User: The target is bis(5'-nucleosyl)-tetraphosphatase (asymmetrical) from Gammaproteobacteria.

Target sequence: MTCVFCAIAAEQLPAERIYEDEHFIVLLDIFPLRPAHVLIVSREHAPFLKDLSSAASEQLLQLAQRMAAALRAAGYGEQGINFLINDGPTSNQHVPHLHLHLIPRRSGDVMPLLWRALTRFLPLARKRIEARLATEAQQLREALRNV

Starting antibody Fv, numbered sequentially along each chain: VH: DVQLQESGPSLVKPSQTLSLTCSVTGDQVEYRSWSWIRKFPGNRLEYMGYVYISGSAKYNPSLKSRISITRDTSKNQYYLDLNSVTTEDTATYYCANAAGTYWGQGTLVTVSA VL: DIVLTQSPATLSVTPGNSVSLSCRASQSIDDFFHWYQQKSHESPRLLIKAASERLSGIPSRFSGSGSGTDFTLSINSVETEDFGMYFCQQVYTSPRTFGGGTKLEIK

Backbone model:
């Protein structure tokens, strides 16, 4: 079974790419914890942060800053964004392939966030979630043009 | 649906620059990664490189100092420039998306004195 | 660079018979592997992605198999429209590379 992120990088799996360069692909998490939950995914198969090439690691935070600006311009995470790398199985890394989460936060979201963390992989409301993801991707692509 | 069309000269002299245009319809050029591929006489295919959504490009190392792939989002086109050509660069040139699901019709470019 | 070796170089077949085309990679590429068809005066057409996944609109007589280094394209009951060139491609690492092709021709 091939890594899902490697298959996306190789164009074997369809994905709505918000941004892409030599080192990274930016996607929305299809099992989001919050609206507009962004993933910055390395193109190389680097299971852990230490495995990321020097060239890619030097550019990661700059891309994260640009994506955070796009999120805020689109109205997500205006008062906060969690930046999170799950680096190892006990940290909830489901796919052993480096991806940086940007999770837009808002006031009062702790209990819904805990609920999503417990239920996000269940097949609940999948069509509605997929429609929202398409809208969020379009919003972010538009915002990215201006940042 | 997405359509690609190559355009440019069919004859280029050695040492000159080969310049080709791919016109994209049915999609925006900045929403996908796009590639150039060539087919030599004798049916050998070579992946030349491609331009990412970011606008940066990745090239086959065999061509790295001679090749440039760029795009113009206002014209919805992307381009191939291959410098210092020789007769060994005679081939049919194709534009395609990075997934390989859409291809242009191909354009034969002959490099001859 | 990953070298893809296709065999045979030419395959002659009577329509209605079945054939298999082989492609071997110089290193393991998992299933990051595609098959293309190119008929005379046409552009390449992607048939099979990920070694075995047939693209929409591709007849069911085409099937792909293999993983790692050895890959096979099978055509059951070849039709006259199937004659032409077949190329394999790896997308495991840059630069992406193609095999040398197998010409499928009428016997």
């Amino acid at each position: 079974m091939t890594c899902v992120f490697c298959a996306i990088a190789a164009e074997q799996l369809p994905a709505e790419r918000i941004y892409e360069d030599e080192h990274f692909i930016v996607l929305l998490d299809i099992f989001p914890l919050r609206p507009a939950h962004v993933l910055i995914v390395s193109r190389e198969h680097a299971p852990f942060l230490k495995d990321l090439s020097s060239a890619a690691s030097e550019q990661l935070l700059q891309l994260a800053q640009r994506m955070a600006a796009a999120l805020r311009a689109a109205g997500y995470g205006e008062q906060g964004i969690n930046f999170l790398i799950n680096d190892g199985p006990t940290s909830n890394q489901h796919v052993p392939h480096l991806h940086l989460h940007l999770i837009p936060r808002r006031s009062g979201d702790v209990m819904p966030l805990l609920w999503r963390a417990l239920t996000r992989f269940l097949p609940l409301a999948r069509k509605r979630i997929e429609a929202r993801l398409a809208t969020e991707a379009q919003q972010l692509r538009e915002a990215l043009r201006n940042v | 649906d997405v359509q690609l069309q190559e355009s440019g000269p069919s004859l280029v002299k050695p040492s000159q620059t080969l310049s080709l245009t791919c016109s994209v319809t049915g999609d925006q050029v900045e929403y996908r990664s796009w590639s150039w591929i060539r087919k030599f006489p004798g049916n050998r295919l070579e992946y030349m490189g491609y331009v990412y959504i970011s606008g940066s490009a990745k090239y086959n190392p065999s061509l790295k100092s001679r090749i440039s792939i760029t795009r113009d989002t206002s014209k919805n086109q992307y381009y191939l420039d291959l410098n210092s050509v020789t007769t060994e660069d005679t081939a049919t040139y194709y534009c395609a998306n990075a997934a390989g699901t859409y291809w242009g019709q191909g354009t034969l470019v002959t490099v001859s004195a | 660079d990953i070298v893809l070796t296709q065999s045979p170089a030419t395959l002659s077949v009577t329509p209605g018979n079945s054939v298999s085309l082989s492609c071997r990679a110089s290193q393991s590429i998992d299933d990051f592997f595609h098959w293309y068809q190119q008929k005379s005066h046409e552009s390449p057409r992607l048939l099979i992605k990920a070694a075995s996944e047939r693209l929409s609109g591709i007849p069911s007589r085409f099937s792909g198999s293999g993983s790692g280094t050895d890959f096979t394209l099978s055509i059951n009951s070849v039709e006259t429209e199937d004659f032409g060139m077949y190329f394999c491609q790896q997308v495991y690492t840059s630069p992406r590379t193609f095999g040398g092709g197998t010409k499928l021709e009428i016997k």

Model: All structures and binding outcomes here are computer predictions, not measurements.

User: Heavy I53 rests against target R17, Y19 and E20, and light D31 makes a backbone hydrogen bond to target Q12. Is a variant with heavy I53W and light D31Y worth pursuing for binding?

Model: No, it is predicted to bind far worse, with no reliable pose. Either bulky ring might crowd the interface, but their effects can't be separated.

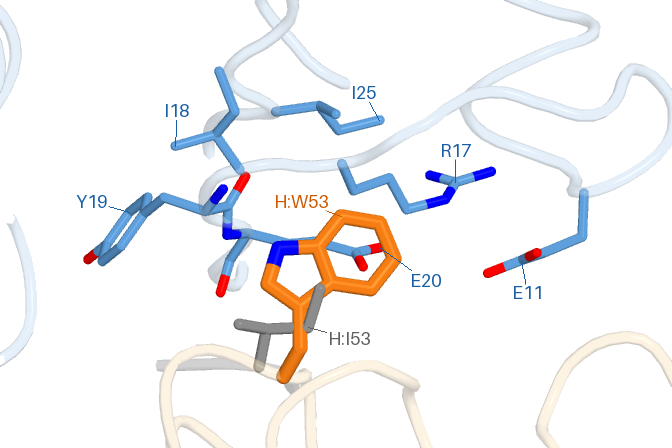
Heavy I53W overlaid on the parent pose near target R17, Y19 and E20, with the old side chain gray, the new one orange and target residues blue. In every panel, a dashed line is a polar contact in that particular model; some don't hold up in repeat predictions, and the text doesn't count them.

User: Say whether heavy I53R with light F33E raises binding. I53 has those same contacts, while F33 only grazes target Q12.

Model: It doesn't; predicted binding drops sharply, and the model can't place the antibody with confidence. Arginine may be repelled by target R17, or losing the phenylalanine may unsettle CDR-L1.

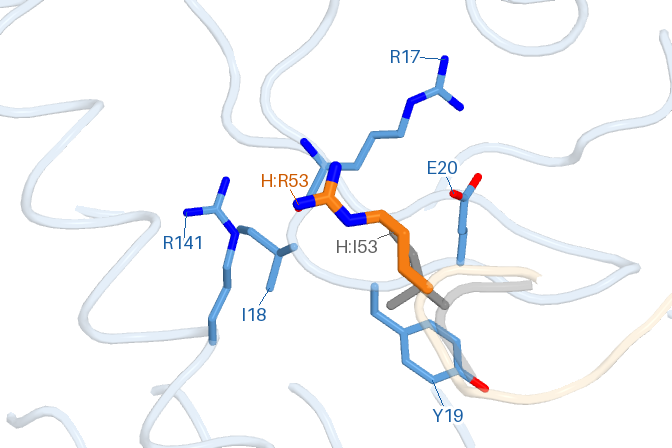
Heavy I53R with target R17, I18, Y19 and E20.

User: Can you tell me whether heavy I53M alone damages the interface at target R17, Y19 and E20?

Model: No, it likely benefits binding, and this becomes the parent sequence. Methionine keeps those contacts and adds target I18, plus a backbone-to-backbone hydrogen bond with E20. Its flexible, unbranched side chain probably lies along this target strand more easily than isoleucine.

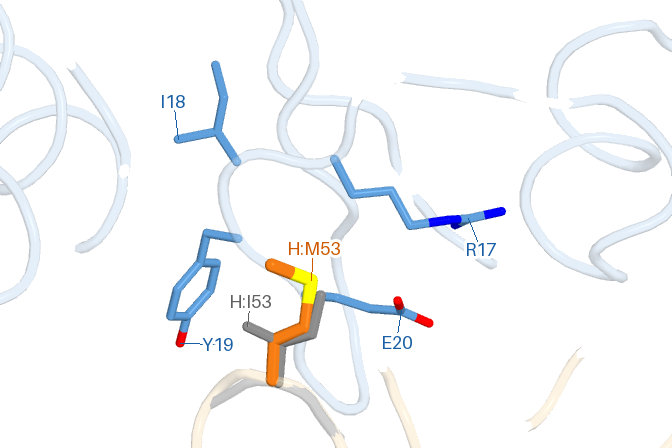
Heavy I53M with target R17, I18, Y19 and E20.

User: Heavy A98 touches target E11, and light D30 brushes target T2. Tell me whether heavy A98Y with light D30E affects binding.

Model: It seems to: predicted binding improves, and both mutations join the parent sequence. Y98 covers target A10 and E11, while light E30 just skims target M1 and T2. Light V91 gains contact with target Q12, and light R96 hydrogen-bonds to the target A10 backbone. The heavy K58 salt bridge to target E22 is lost, as is light D31's backbone bond to Q12. The ring may fill space that alanine leaves empty, though neither mutation is tested alone.

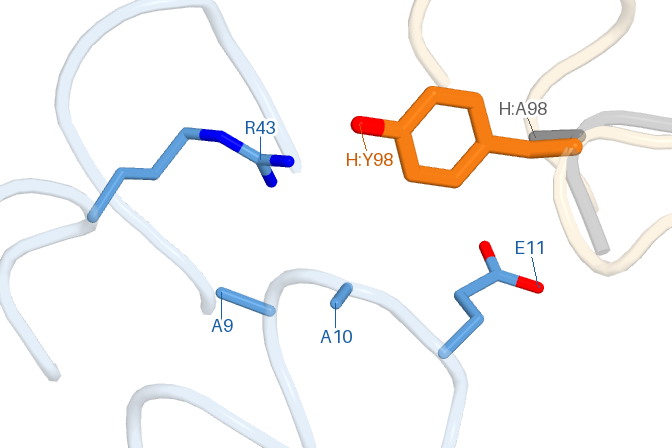
Heavy A98Y with target A9, A10, E11 and R43.

User: Heavy Y31 lies against target R141 and hydrogen-bonds to E142 and R145. Heavy S54 contacts target Y19 and D21 and hydrogen-bonds to the E20 backbone. Is heavy Y31R with heavy S54L worth pursuing?

Model: No, modelled binding is much weaker, and no convincing pose emerges. Arginine would face two target arginines, and leucine lacks serine's small size and hydroxyl. Either could be responsible.

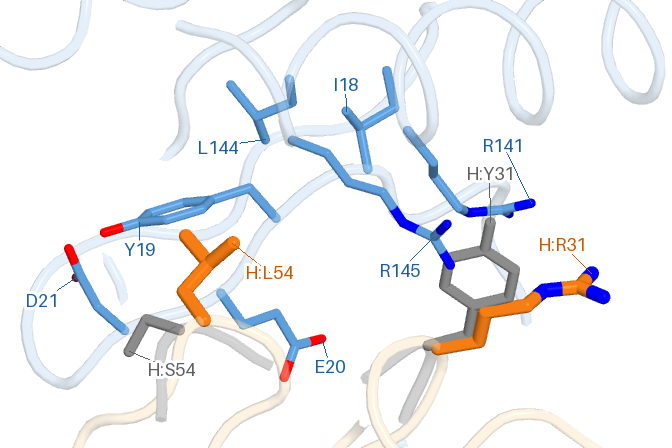
Heavy S54L and Y31R overlaid on the parent pose near target Y19, E20, D21, R141 and R145.

User: Heavy Y98 covers target A10 and E11, and light K49 hydrogen-bonds to the target Q12 backbone. Say whether heavy Y98D with light K49F raises binding.

Model: It doesn't; it lowers predicted binding steeply, leaving the pose uncertain. Aspartate would put negative charge beside target E11, and phenylalanine can't make lysine's side-chain hydrogen bond, so both are plausible causes.

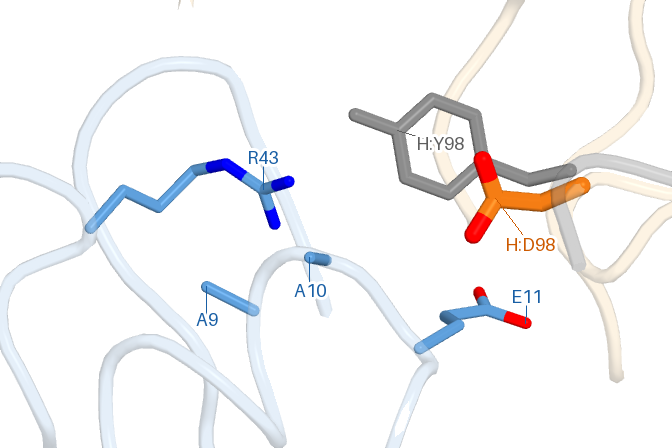
Heavy Y98D overlaid on the parent pose near target A9, A10, E11 and R43.

User: Heavy Y52 sits against target D21, E22 and R43, and light D31 now touches and hydrogen-bonds to target T2. Would heavy Y52H with light D31E damage the interface?

Model: Yes, binding likely suffers badly, and no dependable pose is found. Histidine's smaller, more polar ring may cover this patch poorly, or the longer glutamate may fit poorly at T2.

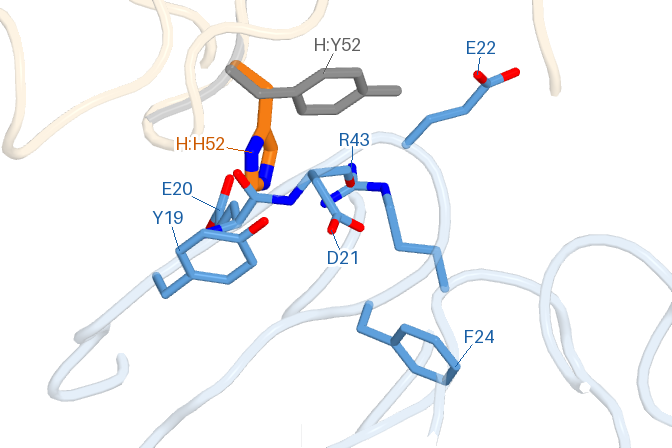
Heavy Y52H overlaid on the parent pose near target D21, E22 and R43.

User: Heavy S33 hydrogen-bonds to target E20, and heavy S56 lightly touches target D21 and E22. Tell me whether heavy S33G with heavy S56R affects binding.

Model: It seems to: predicted binding weakens. R56 forms a salt bridge with target E22, and heavy Y50 and the heavy M53 backbone pick up hydrogen bonds to target E20. But G33 hardly reaches E20, heavy S54 loses a bond to its backbone, and M53 leaves target R17. These losses apparently outweigh the gains, though the blame can't be assigned to one mutation.

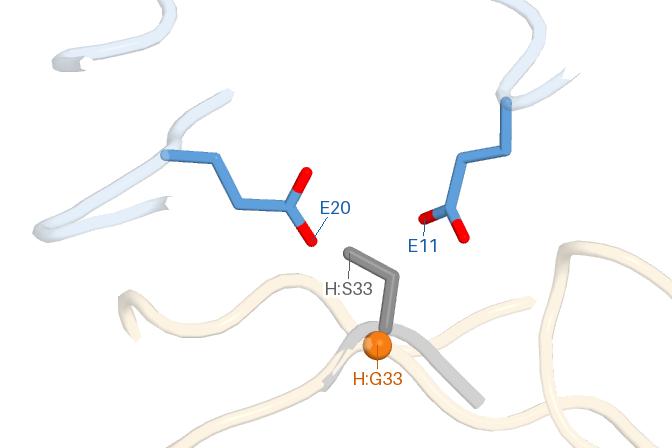
Heavy S33G with target E11 and E20.

User: Heavy Y98 meets target A10 and E11, and light F32 nestles against target T2, C6, A7, A10 and Q12. Is heavy Y98L with light F32Y worth pursuing?

Model: No, it is expected to bind far worse, and the model settles on no clear pose. The added hydroxyl may not fit F32's largely nonpolar site, or leucine may be a poor substitute for the flat ring at heavy 98.

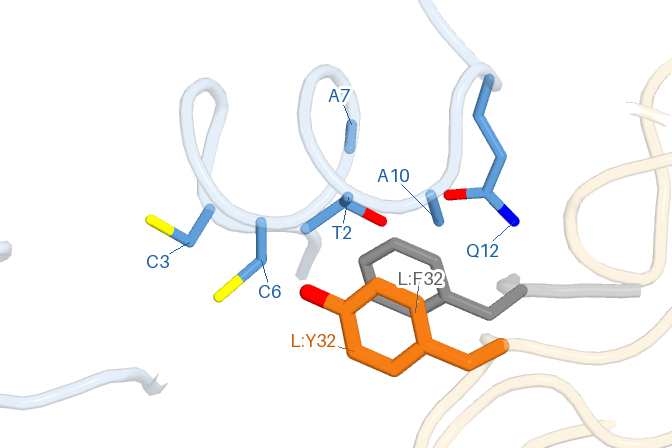
Light F32Y with target T2, C6, A7, A10 and Q12.

User: Say whether heavy S33N with heavy Y52F raises binding. S33 bonds to target E20, and Y52 contacts target D21, E22 and R43.

Model: It does in the predictions, and the parent sequence takes both. N33 hydrogen-bonds to target E11 as well as E20, and F52 adds E20 to tyrosine's contacts, though heavy A99 loses touch with E11. The amide seems suited to bridging two glutamates, and the tyrosine hydroxyl looks dispensable, but each mutation's share is unknown.

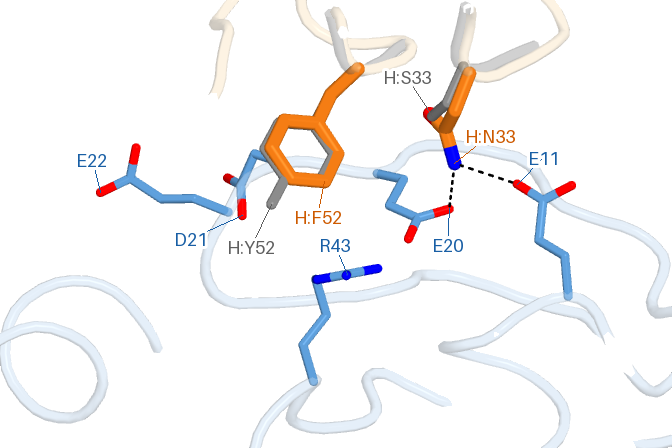
Heavy Y52F and S33N with target E11, E20, D21, E22 and R43.

User: With N33 bridging target E11 and E20, and F52 against target E20, D21, E22 and R43, would heavy N33H with heavy F52M damage the interface?

Model: Yes, binding likely suffers severely, with no trustworthy pose. Histidine may miss the geometry of the two hydrogen bonds, and methionine lacks the flat face that both tyrosine and phenylalanine offer.

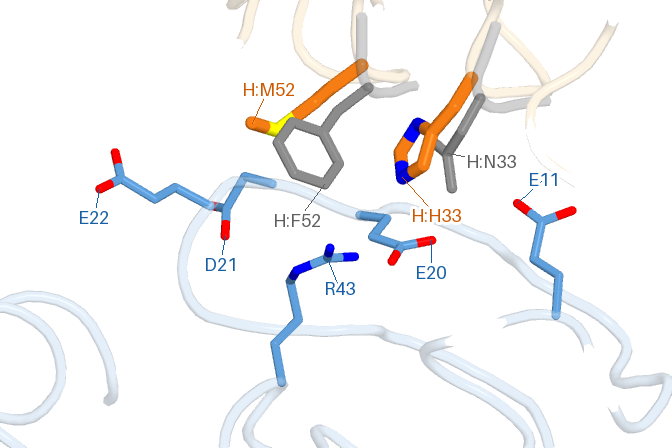
Heavy F52M and N33H with target E11, E20, D21, E22 and R43.

User: Tell me whether heavy Y98R, replacing the ring on target A10 and E11, affects binding.

Model: It doesn't appear to in the model, so Y98 stays. R98 makes salt bridges with target E11 and E20 and hydrogen-bonds to the A9 backbone. However, it and heavy K58 end up near the positive target R43, and light-chain contacts around target T2 and Q12 reshuffle. The gains and costs may cancel.

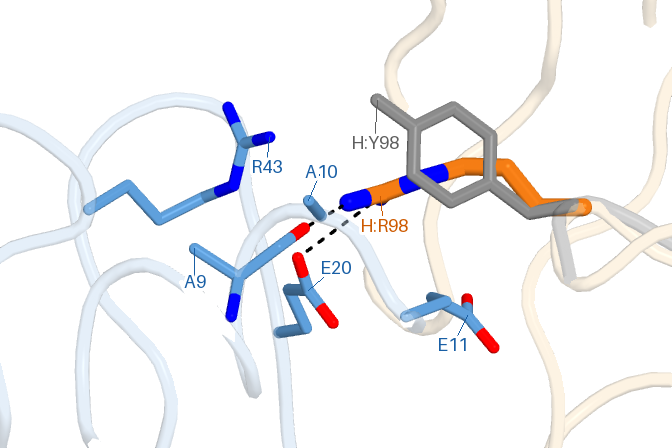
Heavy Y98R with target A9, A10, E11, E20 and R43.

User: Light E30 only grazes target T2. Is light E30Q worth pursuing?

Model: Not for binding; the prediction is essentially unchanged, and E30 remains. Glutamine grazes T2 just as lightly, so charge probably matters little at this edge.

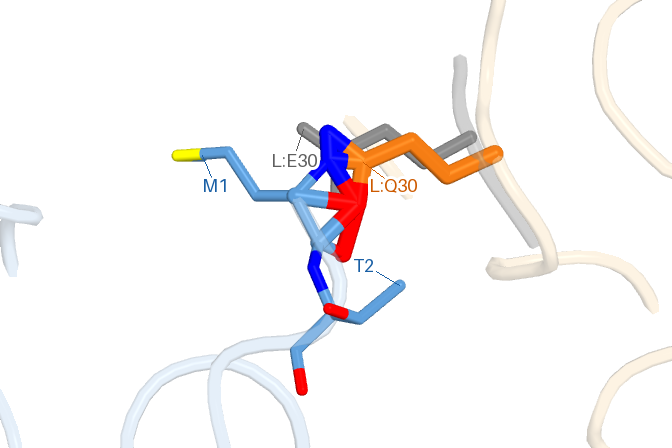
Light E30Q with target M1 and T2.

User: Heavy S56 is just in reach of target D21 and E22. Say whether heavy S56D raises binding.

Model: It doesn't; computed binding is about flat, and serine is kept. D56 makes no lasting target contact, which may be why its charge is tolerated near two acidic residues.

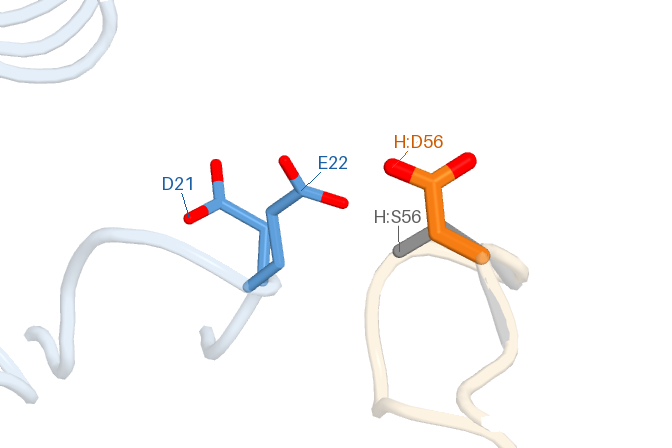
Heavy S56D with target D21 and E22.

User: Light H34 leans on target Q12. Would light H34R damage the interface?

Model: No, binding likely holds, but without a gain the parent sequence keeps H34. Arginine hydrogen-bonds to the target A10 backbone instead, and a backbone bond to target Q12 passes from light F33 to light A50. It looks like an even trade.

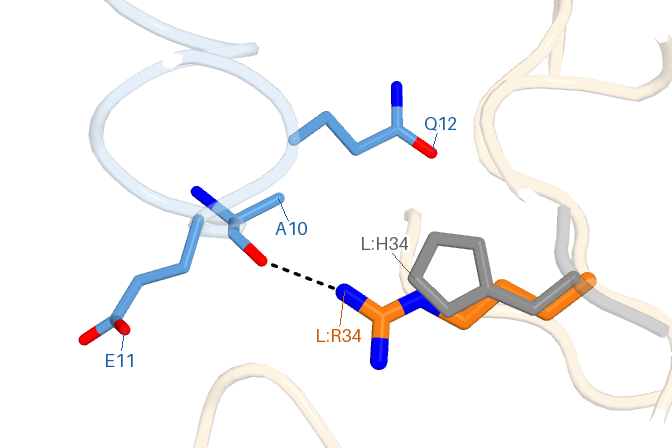
Light H34R with target A10, E11 and Q12.

User: Which design is best overall, and what does this target want from a binder?

Model: The best carries heavy S33N, Y52F, I53M and A98Y with light D30E. It is predicted to bind far better than the start, with a confidently modelled interface.

Its sequence: VH: DVQLQESGPSLVKPSQTLSLTCSVTGDQVEYRNWSWIRKFPGNRLEYMGYVFMSGSAKYNPSLKSRISITRDTSKNQYYLDLNSVTTEDTATYYCANYAGTYWGQGTLVTVSA VL: DIVLTQSPATLSVTPGNSVSLSCRASQSIEDFFHWYQQKSHESPRLLIKAASERLSGIPSRFSGSGSGTDFTLSINSVETEDFGMYFCQQVYTSPRTFGGGTKLEIK

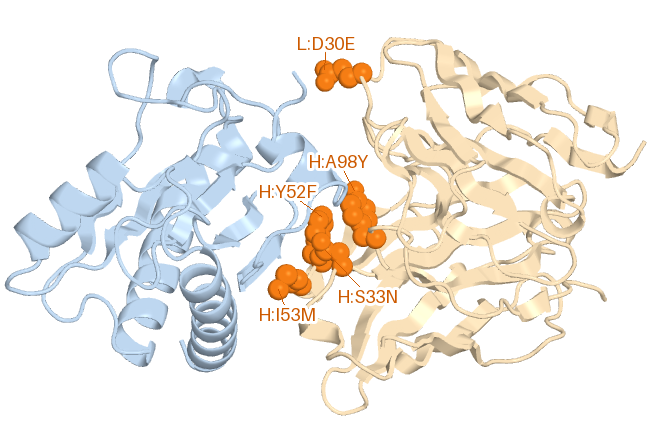
The whole final complex, with the target pale blue, the binder pale orange and side chains that differ from the start as orange spheres.

Along target R17 to E22, the predictions favor a flexible hydrophobic methionine at heavy 53, the clearest single gain, flanked by a phenyl ring at heavy 52 and a small serine at heavy 54 that bonds to the target backbone. At heavy 33 they favor an amide reaching both target E11 and E20. Heavy 98 suits tyrosine over target A10 and E11, with arginine about equal.

The best model also keeps heavy Y31 on the target helix bearing R141, E142 and R145, with heavy Q28 and heavy E30 engaging R145. Light F32 covers target C6, A7 and A10, light D31 bonds to target T2, and light K49 and R96 donate hydrogen bonds to the target backbone at Q12 and A10. Light 30, light 34 and heavy 56 tolerate some change.

The predictions suggest avoiding tryptophan or arginine at heavy 53, histidine or methionine at heavy 52, glycine or histidine at heavy 33, aspartate or leucine at heavy 98, and replacement of heavy Y31 or S54 or light D31, F32, F33 or K49. Each warning rests on paired mutations, so it is provisional. New salt bridges are not enough in themselves: neither heavy R56 nor heavy R98 comes with better predicted binding.